# Changing a nanobody's interface with a TIGR02293 family antitoxin

How can a binder cover greasy side chains while also satisfying the charges and backbone groups among them? This site on a toxin-antitoxin system antitoxin component of the TIGR02293 family poses that problem across several helices and loops. All structures and binding outcomes described here come from computation rather than measurement.

Target: MTTVSPAKIAAVMALTPLPRSFAELDDRVRGGLPKSALRASVEHVARTTEERRNLLFRIIPEATFKRRRDLLNPDESEKAERLARVFATAEYVWDSEADAREFLNIPHPLLDGRTPLDVSMTELGARRVEELLWKLFYGIPA

Starting nanobody: DVQLQASGGGSVQAGGSLRLSCVASQNISGIGFMGWYRQVPGSQRERVALILFDYPQYAGSVEGRFTISRDNAKNSIYLQMNNLKPEDSAVYYCRAQIGQTYWGQGTQVTVSS

Predicted structure:
């Protein structure tokens, strides 16, 4: 399965230093990512400030997010990494941050009329979106 | 290596129509990602219209006025541009994604008031 590098995923989350491997990225996710990782990911994906807030609180309830001091828990961290991976993949395939954002926010018939962003809110949905992106990249029919 | 050749640009008065063509050097029937971008000097290229797995998508500014289509037998995509406005003036580029991005040479569209 083709995938973008762990450094590209981590860059979307504004993580420093960048991980050298997926094992390193996985260790950080399991240990808890900073709250800023989710904010950075949402900022790339959402088109407006209102959409950023709505997306952020779809992933983590507002009260829960406010109670987090510095780090997300592992489950929340996995959701942040998932969003970042989908965006990093879209950015790579479209070769444009703006086009990637547009793709993620426009409904598509192959996704049952849902936006790729909405579909990506589950693990299996994110895999469907990533598969679609790689088919676009390699010129493989749907 | 894919070569894309765009044509059909020109000058037209507002309200007029033009049809752009883009011919690919190889079979396009399996390509999931082709379309048109445009660029005004000093700005970034912007998406105009794309075909994603045979489904067209349009920029909001051209929806309802522009129609993208594909003719696999001629290895071509087209952009029918109706009710043209001065703000549609730009160099139009065709794009295909086949493992990497390929761009055609631009064709100038000029819409006068």
């Amino acid at each position: 399965m083709t995938t973008v590098s762990p450094a590209k995923i981590a860059a979307v989350m504004a993580l420093t230093p960048l991980p050298r491997s997926f094992a390193e990225l996985d260790d950080r996710v399991r240990g808890g990512l900073p709250k800023s990782a989710l904010r950075a990911s949402v900022e790339h994906v959402a088109r407006t400030t209102e959409e950023r807030r709505n997306l952020l609180f779809r992933i983590i309830p507002e009260a829960t997010f406010k109670r987090r001091r510095d780090l997300l828990n592992p489950d929340e961290s996995e959701k942040a990494e998932r969003l970042a991976r989908v965006f990093a993949t879209a950015e790579y395939v479209w070769d444009s941050e703006a086009d990637a954002r547009e793709f993620l926010n426009i409904p598509h018939p192959l996704l049952d009329g849902r936006t790729p962003l909405d579909v990506s809110m589950t693990e299996l949905g994110a895999r469907r979106v990533e598969e679609l992106l790689w088919k676009l990249f390699y010129g493989i029919p749907a | 290596d894919v070569q894309l050749q765009a044509s059909g640009g020109g000058s037209v008065q507002a309200g007029g129509s033009l049809r752009l063509s883009c011919v690919a050097s190889q079979n396009i029937s399996g390509i999931g990602f082709m379309g048109w971008y445009r660029q005004v000097p000093g700005s970034q290229r912007e998406r105009v219209a794309l075909i994603l797995f045979d489904y067209p998508q349009y920029a909001g500014s051209v929806e309802g006025r522009f129609t993208i289509s594909r003719d696999n037998a001629k290895n071509s995509i087209y952009l029918q541009m109706n009710n043209l406005k001065p703000e549609d003036s730009a160099v139009y580029y065709c794009r295909a994604q086949i493992g990497q991005t390929y761009w055609g040479q631009g064709t100038q569209v000029t819409v006068s008031s």

Numbering is sequential along each chain and follows no antibody scheme. Every change is in the binder, and the antitoxin's residues are marked "target". Each step starts from the best design so far and is compared with it.

## Step 1: p.Gly99Ala

Gly99 in CDR3 shares a backbone hydrogen bond with target Phe137. What does adding a methyl group do?

Result: Predicted binding is reduced, so glycine stays. The bond survives, and binder Gln97 gains one to the backbone of target Val93, so the contacts do not explain the loss. The loop may need glycine's conformational freedom.

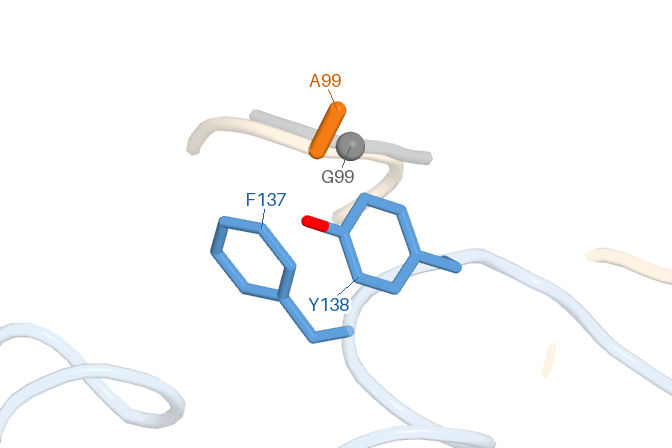
p.Gly99Ala near target Phe137 and Tyr138, with the old side chain gray, the new one orange and target residues blue. In every panel, a dashed line is a polar contact in that particular model; the text follows the consensus of the predictions, so the two can differ.

## Step 2: p.Gly30Ile and p.Leu52Val

Gly30 in CDR1 grazes target Gly139, Ile140 and Pro141, while Leu52 in CDR2 rests against target Trp94. How do two beta-branched replacements fare?

Result: Predicted binding is essentially unchanged, and neither is kept. Ile30 only skims target Gly139. Val52 adds target Leu136 and binder Phe53 reaches target His108, but binder Gln97 leaves target Phe137. Gains and losses may cancel.

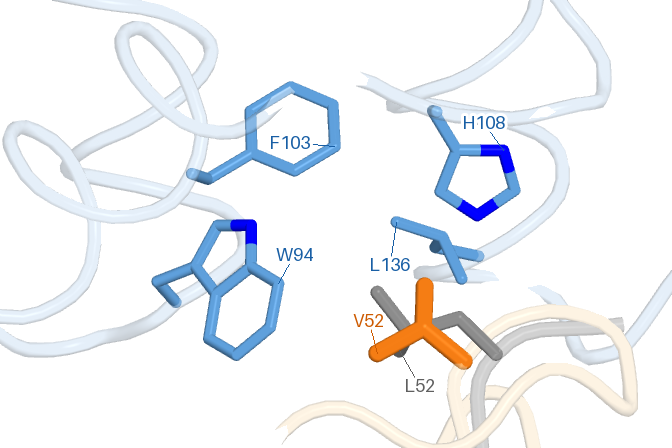
p.Leu52Val among target Trp94, Phe103, His108 and Leu136.

## Step 3: p.Phe33Leu

Phe33 in CDR1 lies against target Trp94. What follows when its ring becomes a smaller aliphatic group?

Result: Predicted binding is improved, and Leu33 is carried forward. It still meets target Trp94. Binder Gly30 gains a backbone hydrogen bond with target Ile140, binder Leu52 reaches target Leu136, and binder Phe53 trades target Leu132 and Ala142 for Ile140. A compact hydrophobe probably lets the neighboring loops settle better.

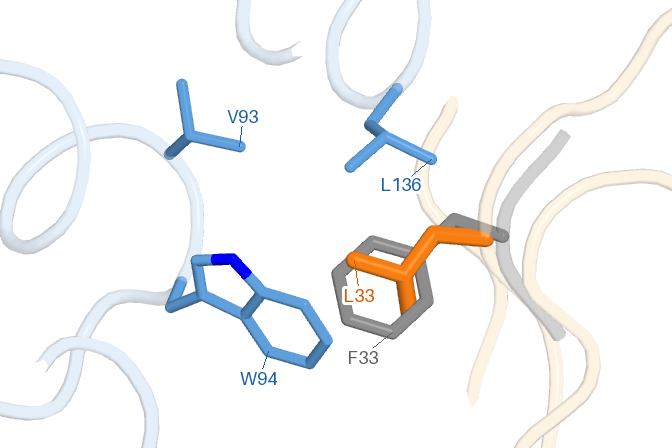
p.Phe33Leu beside target Val93, Trp94 and Leu136.

## Step 4: p.Arg95Tyr

Arg95 in CDR3 forms a salt bridge with target Asp99 and a hydrogen bond to the backbone of target Trp94. How does a neutral aromatic compare?

Result: Predicted binding is greatly reduced, and arginine remains. Tyr95 finds no lasting partner, and binder Tyr37 loses its packing against target Asp99. That acid is probably left without a countercharge.

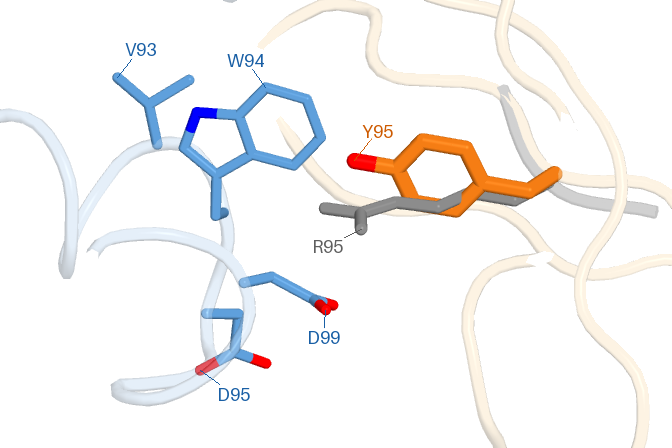
p.Arg95Tyr with target Val93, Trp94, Asp95 and Asp99.

## Step 5: p.Tyr55Met and p.Gln97Val

Tyr55 in CDR2 covers target Pro109 and Leu110, and Gln97 in CDR3 leans on target Phe137. What happens when both lose their polar groups?

Result: The pair is dropped, with predicted binding sharply reduced. Val97 keeps its partner, but Met55 holds only target Pro109. Binder Gly30 and Phe53 release target Ile140, with Phe53 returning to target Leu132 and Ala142. Thinner loop coverage may contribute, though neither change is isolated.

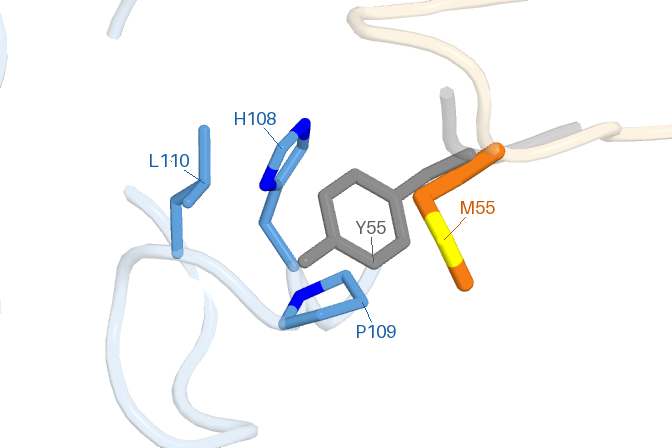
p.Tyr55Met beside target His108, Pro109 and Leu110.

## Step 6: p.Gly32Asn and p.Ile98Phe

Gly32 in CDR1 has faint contact with target Leu136 and Gly139, as Ile98 in CDR3 has with target Phe137. What do larger residues bring?

Result: Both are adopted, as predicted binding is improved. Asn32 hydrogen-bonds to the backbone of target Lys135 and Ile140 and touches Leu136, while binder Phe98 lies over target Gly139. Binder Gly30 and Phe53 leave target Ile140, but Phe53 regains target Leu132 and Ala142, and binder Tyr55 adds target His108. Either change, or both, may help by engaging exposed backbone.

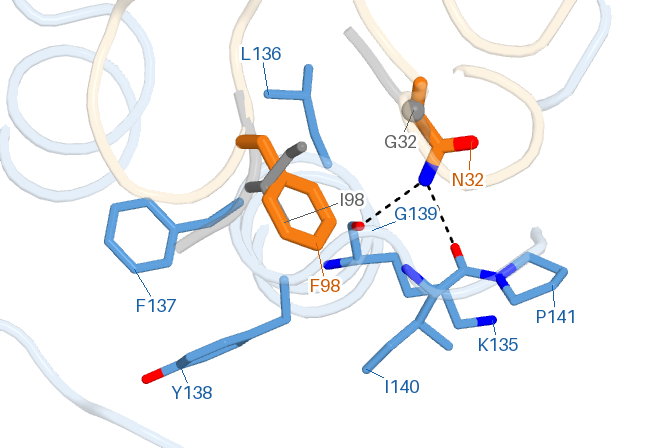
p.Gly32Asn and p.Ile98Phe along target Lys135 through Pro141.

## Step 7: p.Gly30Asn and p.Asp54Gly

Gly30 in CDR1 brushes target Gly139, and Asp54 in CDR2 has no stable partner on the target. What comes of changing these peripheral positions?

Result: Predicted binding is improved, and both changes are kept. Asn30 and Gly54 engage the target no more than their predecessors, so the contacts offer no explanation. Altered loop shape or the removal of a negative charge might matter.

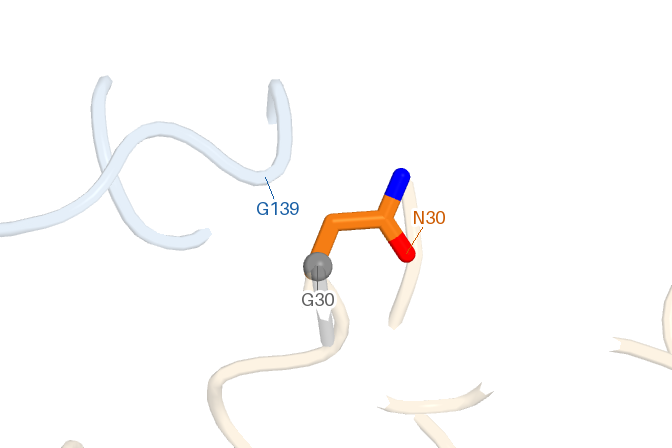
p.Gly30Asn near target Gly139.

## Step 8: p.Leu33Tyr and p.Gln57Lys

Leu33 in CDR1 now sits against target Trp94 and Leu136, and Gln57 in CDR2 against target Ile106. How do a phenol and a positive charge compare?

Result: Predicted binding is strongly reduced, so both are discarded. Lys57 retains its contact, but Tyr33 loses target Leu136. In the binder's framework, Tyr37 parts from target Asp99, and binder Leu50 from target Trp94. Crowding by the ring is plausible, although the lysine may share responsibility.

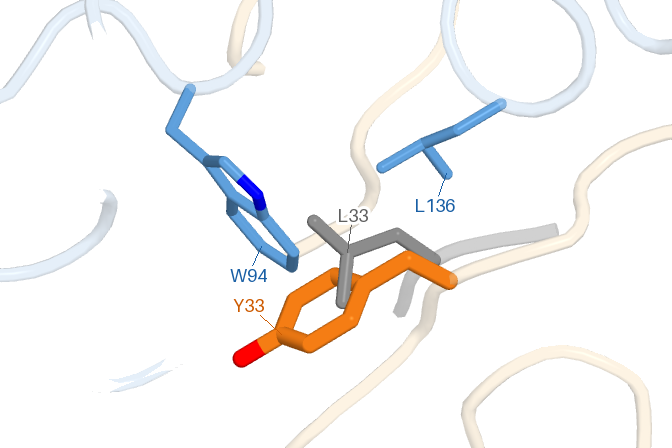
p.Leu33Tyr beside target Trp94 and Leu136.

## Step 9: p.Tyr55Met

Tyr55 in CDR2 now spans target His108, Pro109 and Leu110. What does methionine do on its own?

Result: Tyrosine stays, because predicted binding is reduced. Met55 misses target His108, and binder Leu52 loses its backbone hydrogen bond to that histidine. A broad ring seems to support this loop better than a flexible chain.

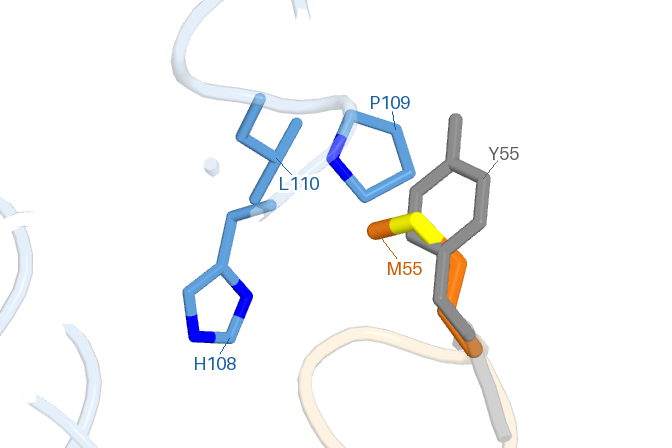
p.Tyr55Met at target His108, Pro109 and Leu110.

## Step 10: p.Leu33Arg

Leu33 in CDR1 contacts target Trp94 and Leu136. What is the effect of a long cationic side chain?

Result: Predicted binding is greatly reduced, and leucine is retained. Arg33 keeps only target Trp94. Hydrogen bonds from binder Leu52 to target His108 and from binder Thr101 to target Asp95 disappear. Both bulk and charge probably suit this hydrophobic spot poorly.

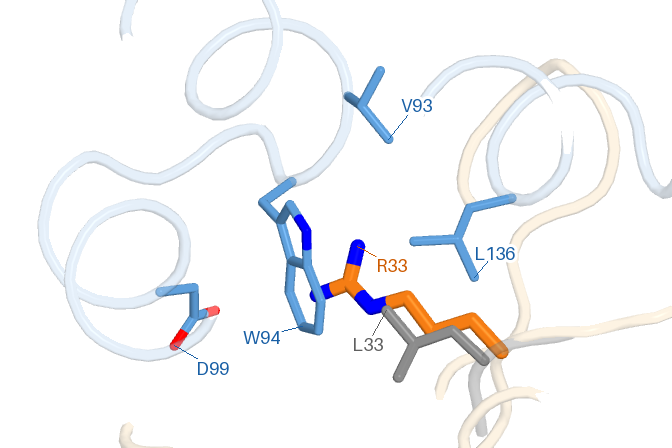
p.Leu33Arg among target Val93, Trp94, Asp99 and Leu136.

## Step 11: p.Phe53Tyr and p.Tyr55Asp

In CDR2, Phe53 nestles among target Leu110, Leu132, Lys135, Leu136 and Ala142, while binder Tyr55 covers target His108 through Leu110. What if both become more polar?

Result: With predicted binding reduced, neither is adopted. Tyr53 hydrogen-bonds to the backbone of target Leu136 and Ile140, but binder Asn32 loses its hydrogen bonds and packing, and binder Asp55 misses target Leu110. The new bonds apparently fail to repay those losses.

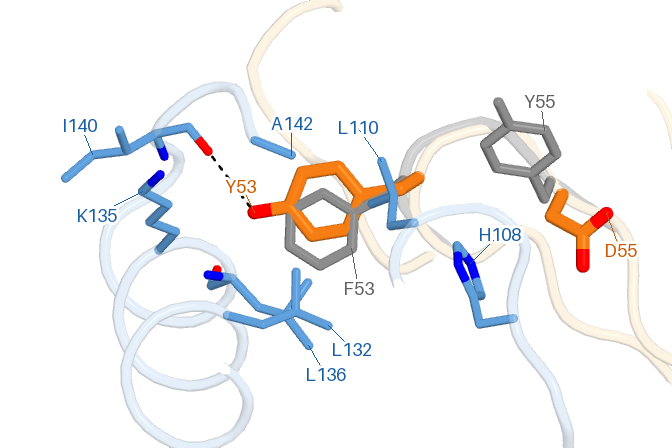
p.Phe53Tyr and p.Tyr55Asp with target His108, Leu110, Leu136 and Ile140.

## Step 12: p.Phe53Gln

Phe53 in CDR2 occupies that same leucine-rich pocket. How does a flexible amide fare there?

Result: Predicted binding is reduced, and the ring stays. Gln53 touches only target Leu110, and binder Leu52 loses target Phe103 and His108. The hydrogen bond with target Ile140 passes from binder Asn32 to Asn30. Glutamine likely offers too little nonpolar surface.

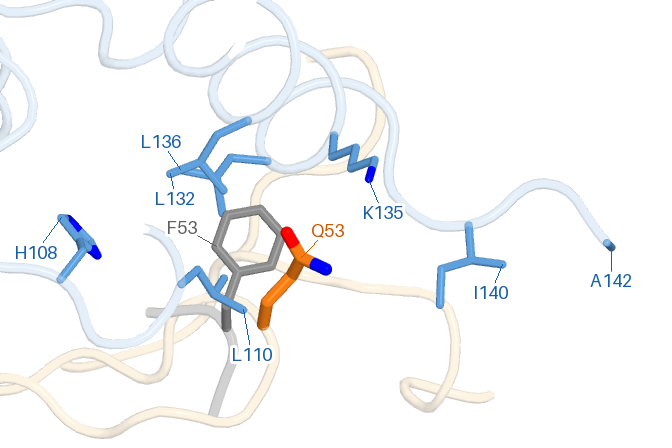
p.Phe53Gln near target Leu110, Leu132, Lys135 and Leu136.

## Step 13: p.Phe53Tyr

The ring of Phe53 in CDR2 meets the target's leucines, Lys135 and Ala142. What does a hydroxyl alone do?

Result: The change is set aside, since predicted binding is reduced. Tyr53 hydrogen-bonds to the backbone of target Leu132 and Leu136 but leaves Lys135. Binder Asn32 loses its bond to target Lys135 and its contact with target Leu136, suggesting that the hydroxyl competes with it for this helix end.

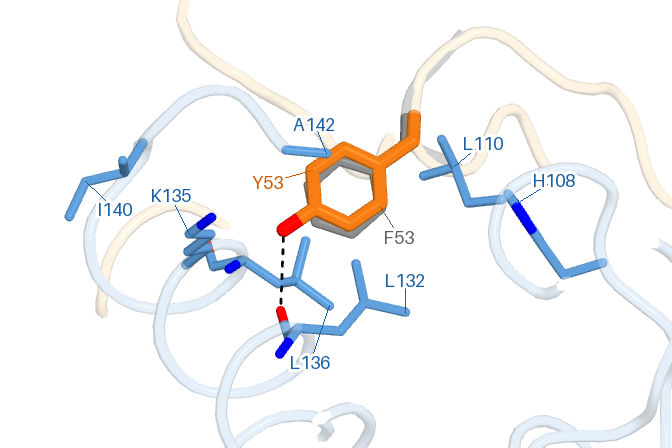
p.Phe53Tyr among target Leu110, Leu132, Lys135 and Leu136.

## Step 14: p.Phe53Tyr and p.Arg95Lys

Phe53 in CDR2 sits in the leucine-rich pocket, and Arg95 in CDR3 engages target Asp99 and the backbone of target Trp94. What do two conservative changes do together?

Result: Predicted binding is reduced, and neither is kept. Lys95 preserves the salt bridge but not the backbone bond. Tyr53 bonds to the backbone of target Leu136, while binder Asn32 again loses contacts. Tyrosine alone is already unfavorable, so lysine's own effect is uncertain.

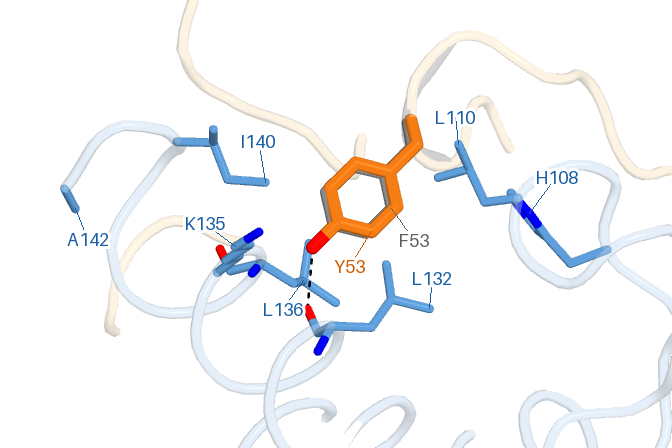
p.Phe53Tyr with target Leu110, Leu132, Leu136 and Ala142.

## Step 15: p.Asn30Gly and p.Asn32Gly

In CDR1, Asn30 skims target Gly139, while binder Asn32 bonds to the backbone of target Lys135 and Ile140 and touches Leu136. What happens when both revert to glycine?

Result: Both asparagines remain, as predicted binding is reduced. Gly30 regains its backbone bond with target Ile140, but Gly32 makes only glancing contact, and binder Leu33 loses target Leu136. Losing the Asn32 bonds is a likely cause, though the paired change cannot establish it.

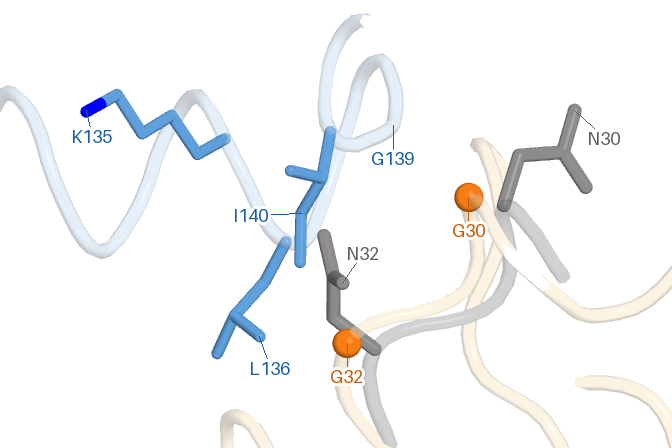
p.Asn30Gly and p.Asn32Gly near target Lys135, Leu136, Gly139 and Ile140.

## Step 16: p.Thr101Glu

Thr101 in CDR3 hydrogen-bonds to target Asp95. How does a longer, charged residue compare?

Result: Predicted binding is greatly reduced, so threonine stays. The nanobody adopts a different orientation, with Glu101 forming a salt bridge to target Arg69. Repulsion from target Asp95 may disfavor the earlier arrangement.

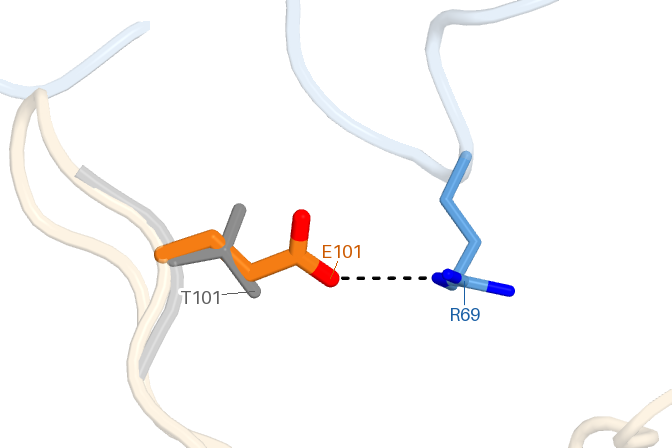
p.Thr101Glu and target Arg69, with the old binder overlaid on the new pose.

## What this target wants

The best design overall comes from step 7 and carries p.Gly30Asn, p.Gly32Asn, p.Phe33Leu, p.Asp54Gly and p.Ile98Phe. Its predicted binding is greatly improved over the start, and its interface is modelled with confidence.

Final nanobody: DVQLQASGGGSVQAGGSLRLSCVASQNISNINLMGWYRQVPGSQRERVALILFGYPQYAGSVEGRFTISRDNAKNSIYLQMNNLKPEDSAVYYCRAQFGQTYWGQGTQVTVSS

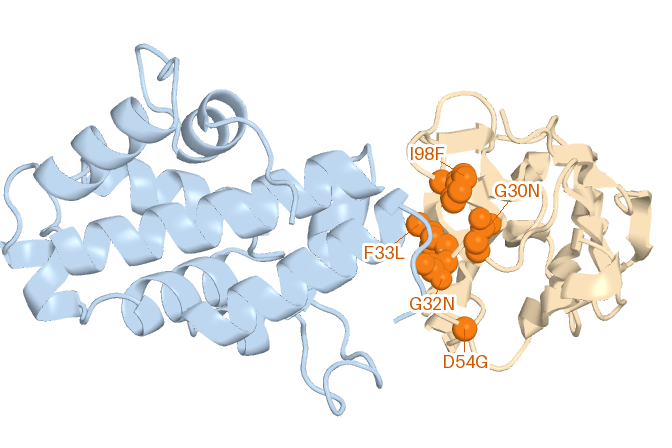
The final complex, with the target pale blue, the binder pale orange and side chains that differ from the start as orange spheres.

The predictions favor a closely fitted hydrophobic center. That means a compact aliphatic residue at binder position 33 against target Trp94 and Leu136, phenylalanine at 53 among the target's leucines, and tyrosine at 55 over target His108 through Leu110.

Around it, they favor binder Arg95 opposite target Asp99, a small neutral hydrogen-bond donor at binder position 101 beside target Asp95, and glycine at binder position 99. Binder Asn32 and Phe98, which engage the target's C-terminal stretch, are supported as a pair, as are binder Asn30 and Gly54.

On the binder, the predictions disfavor bulk or positive charge at 33, polar groups at 53, loss of the ring at 55, tyrosine at 95 and an acid at 101. They also argue against adding a hydrogen bond at the expense of a neighbor's contacts.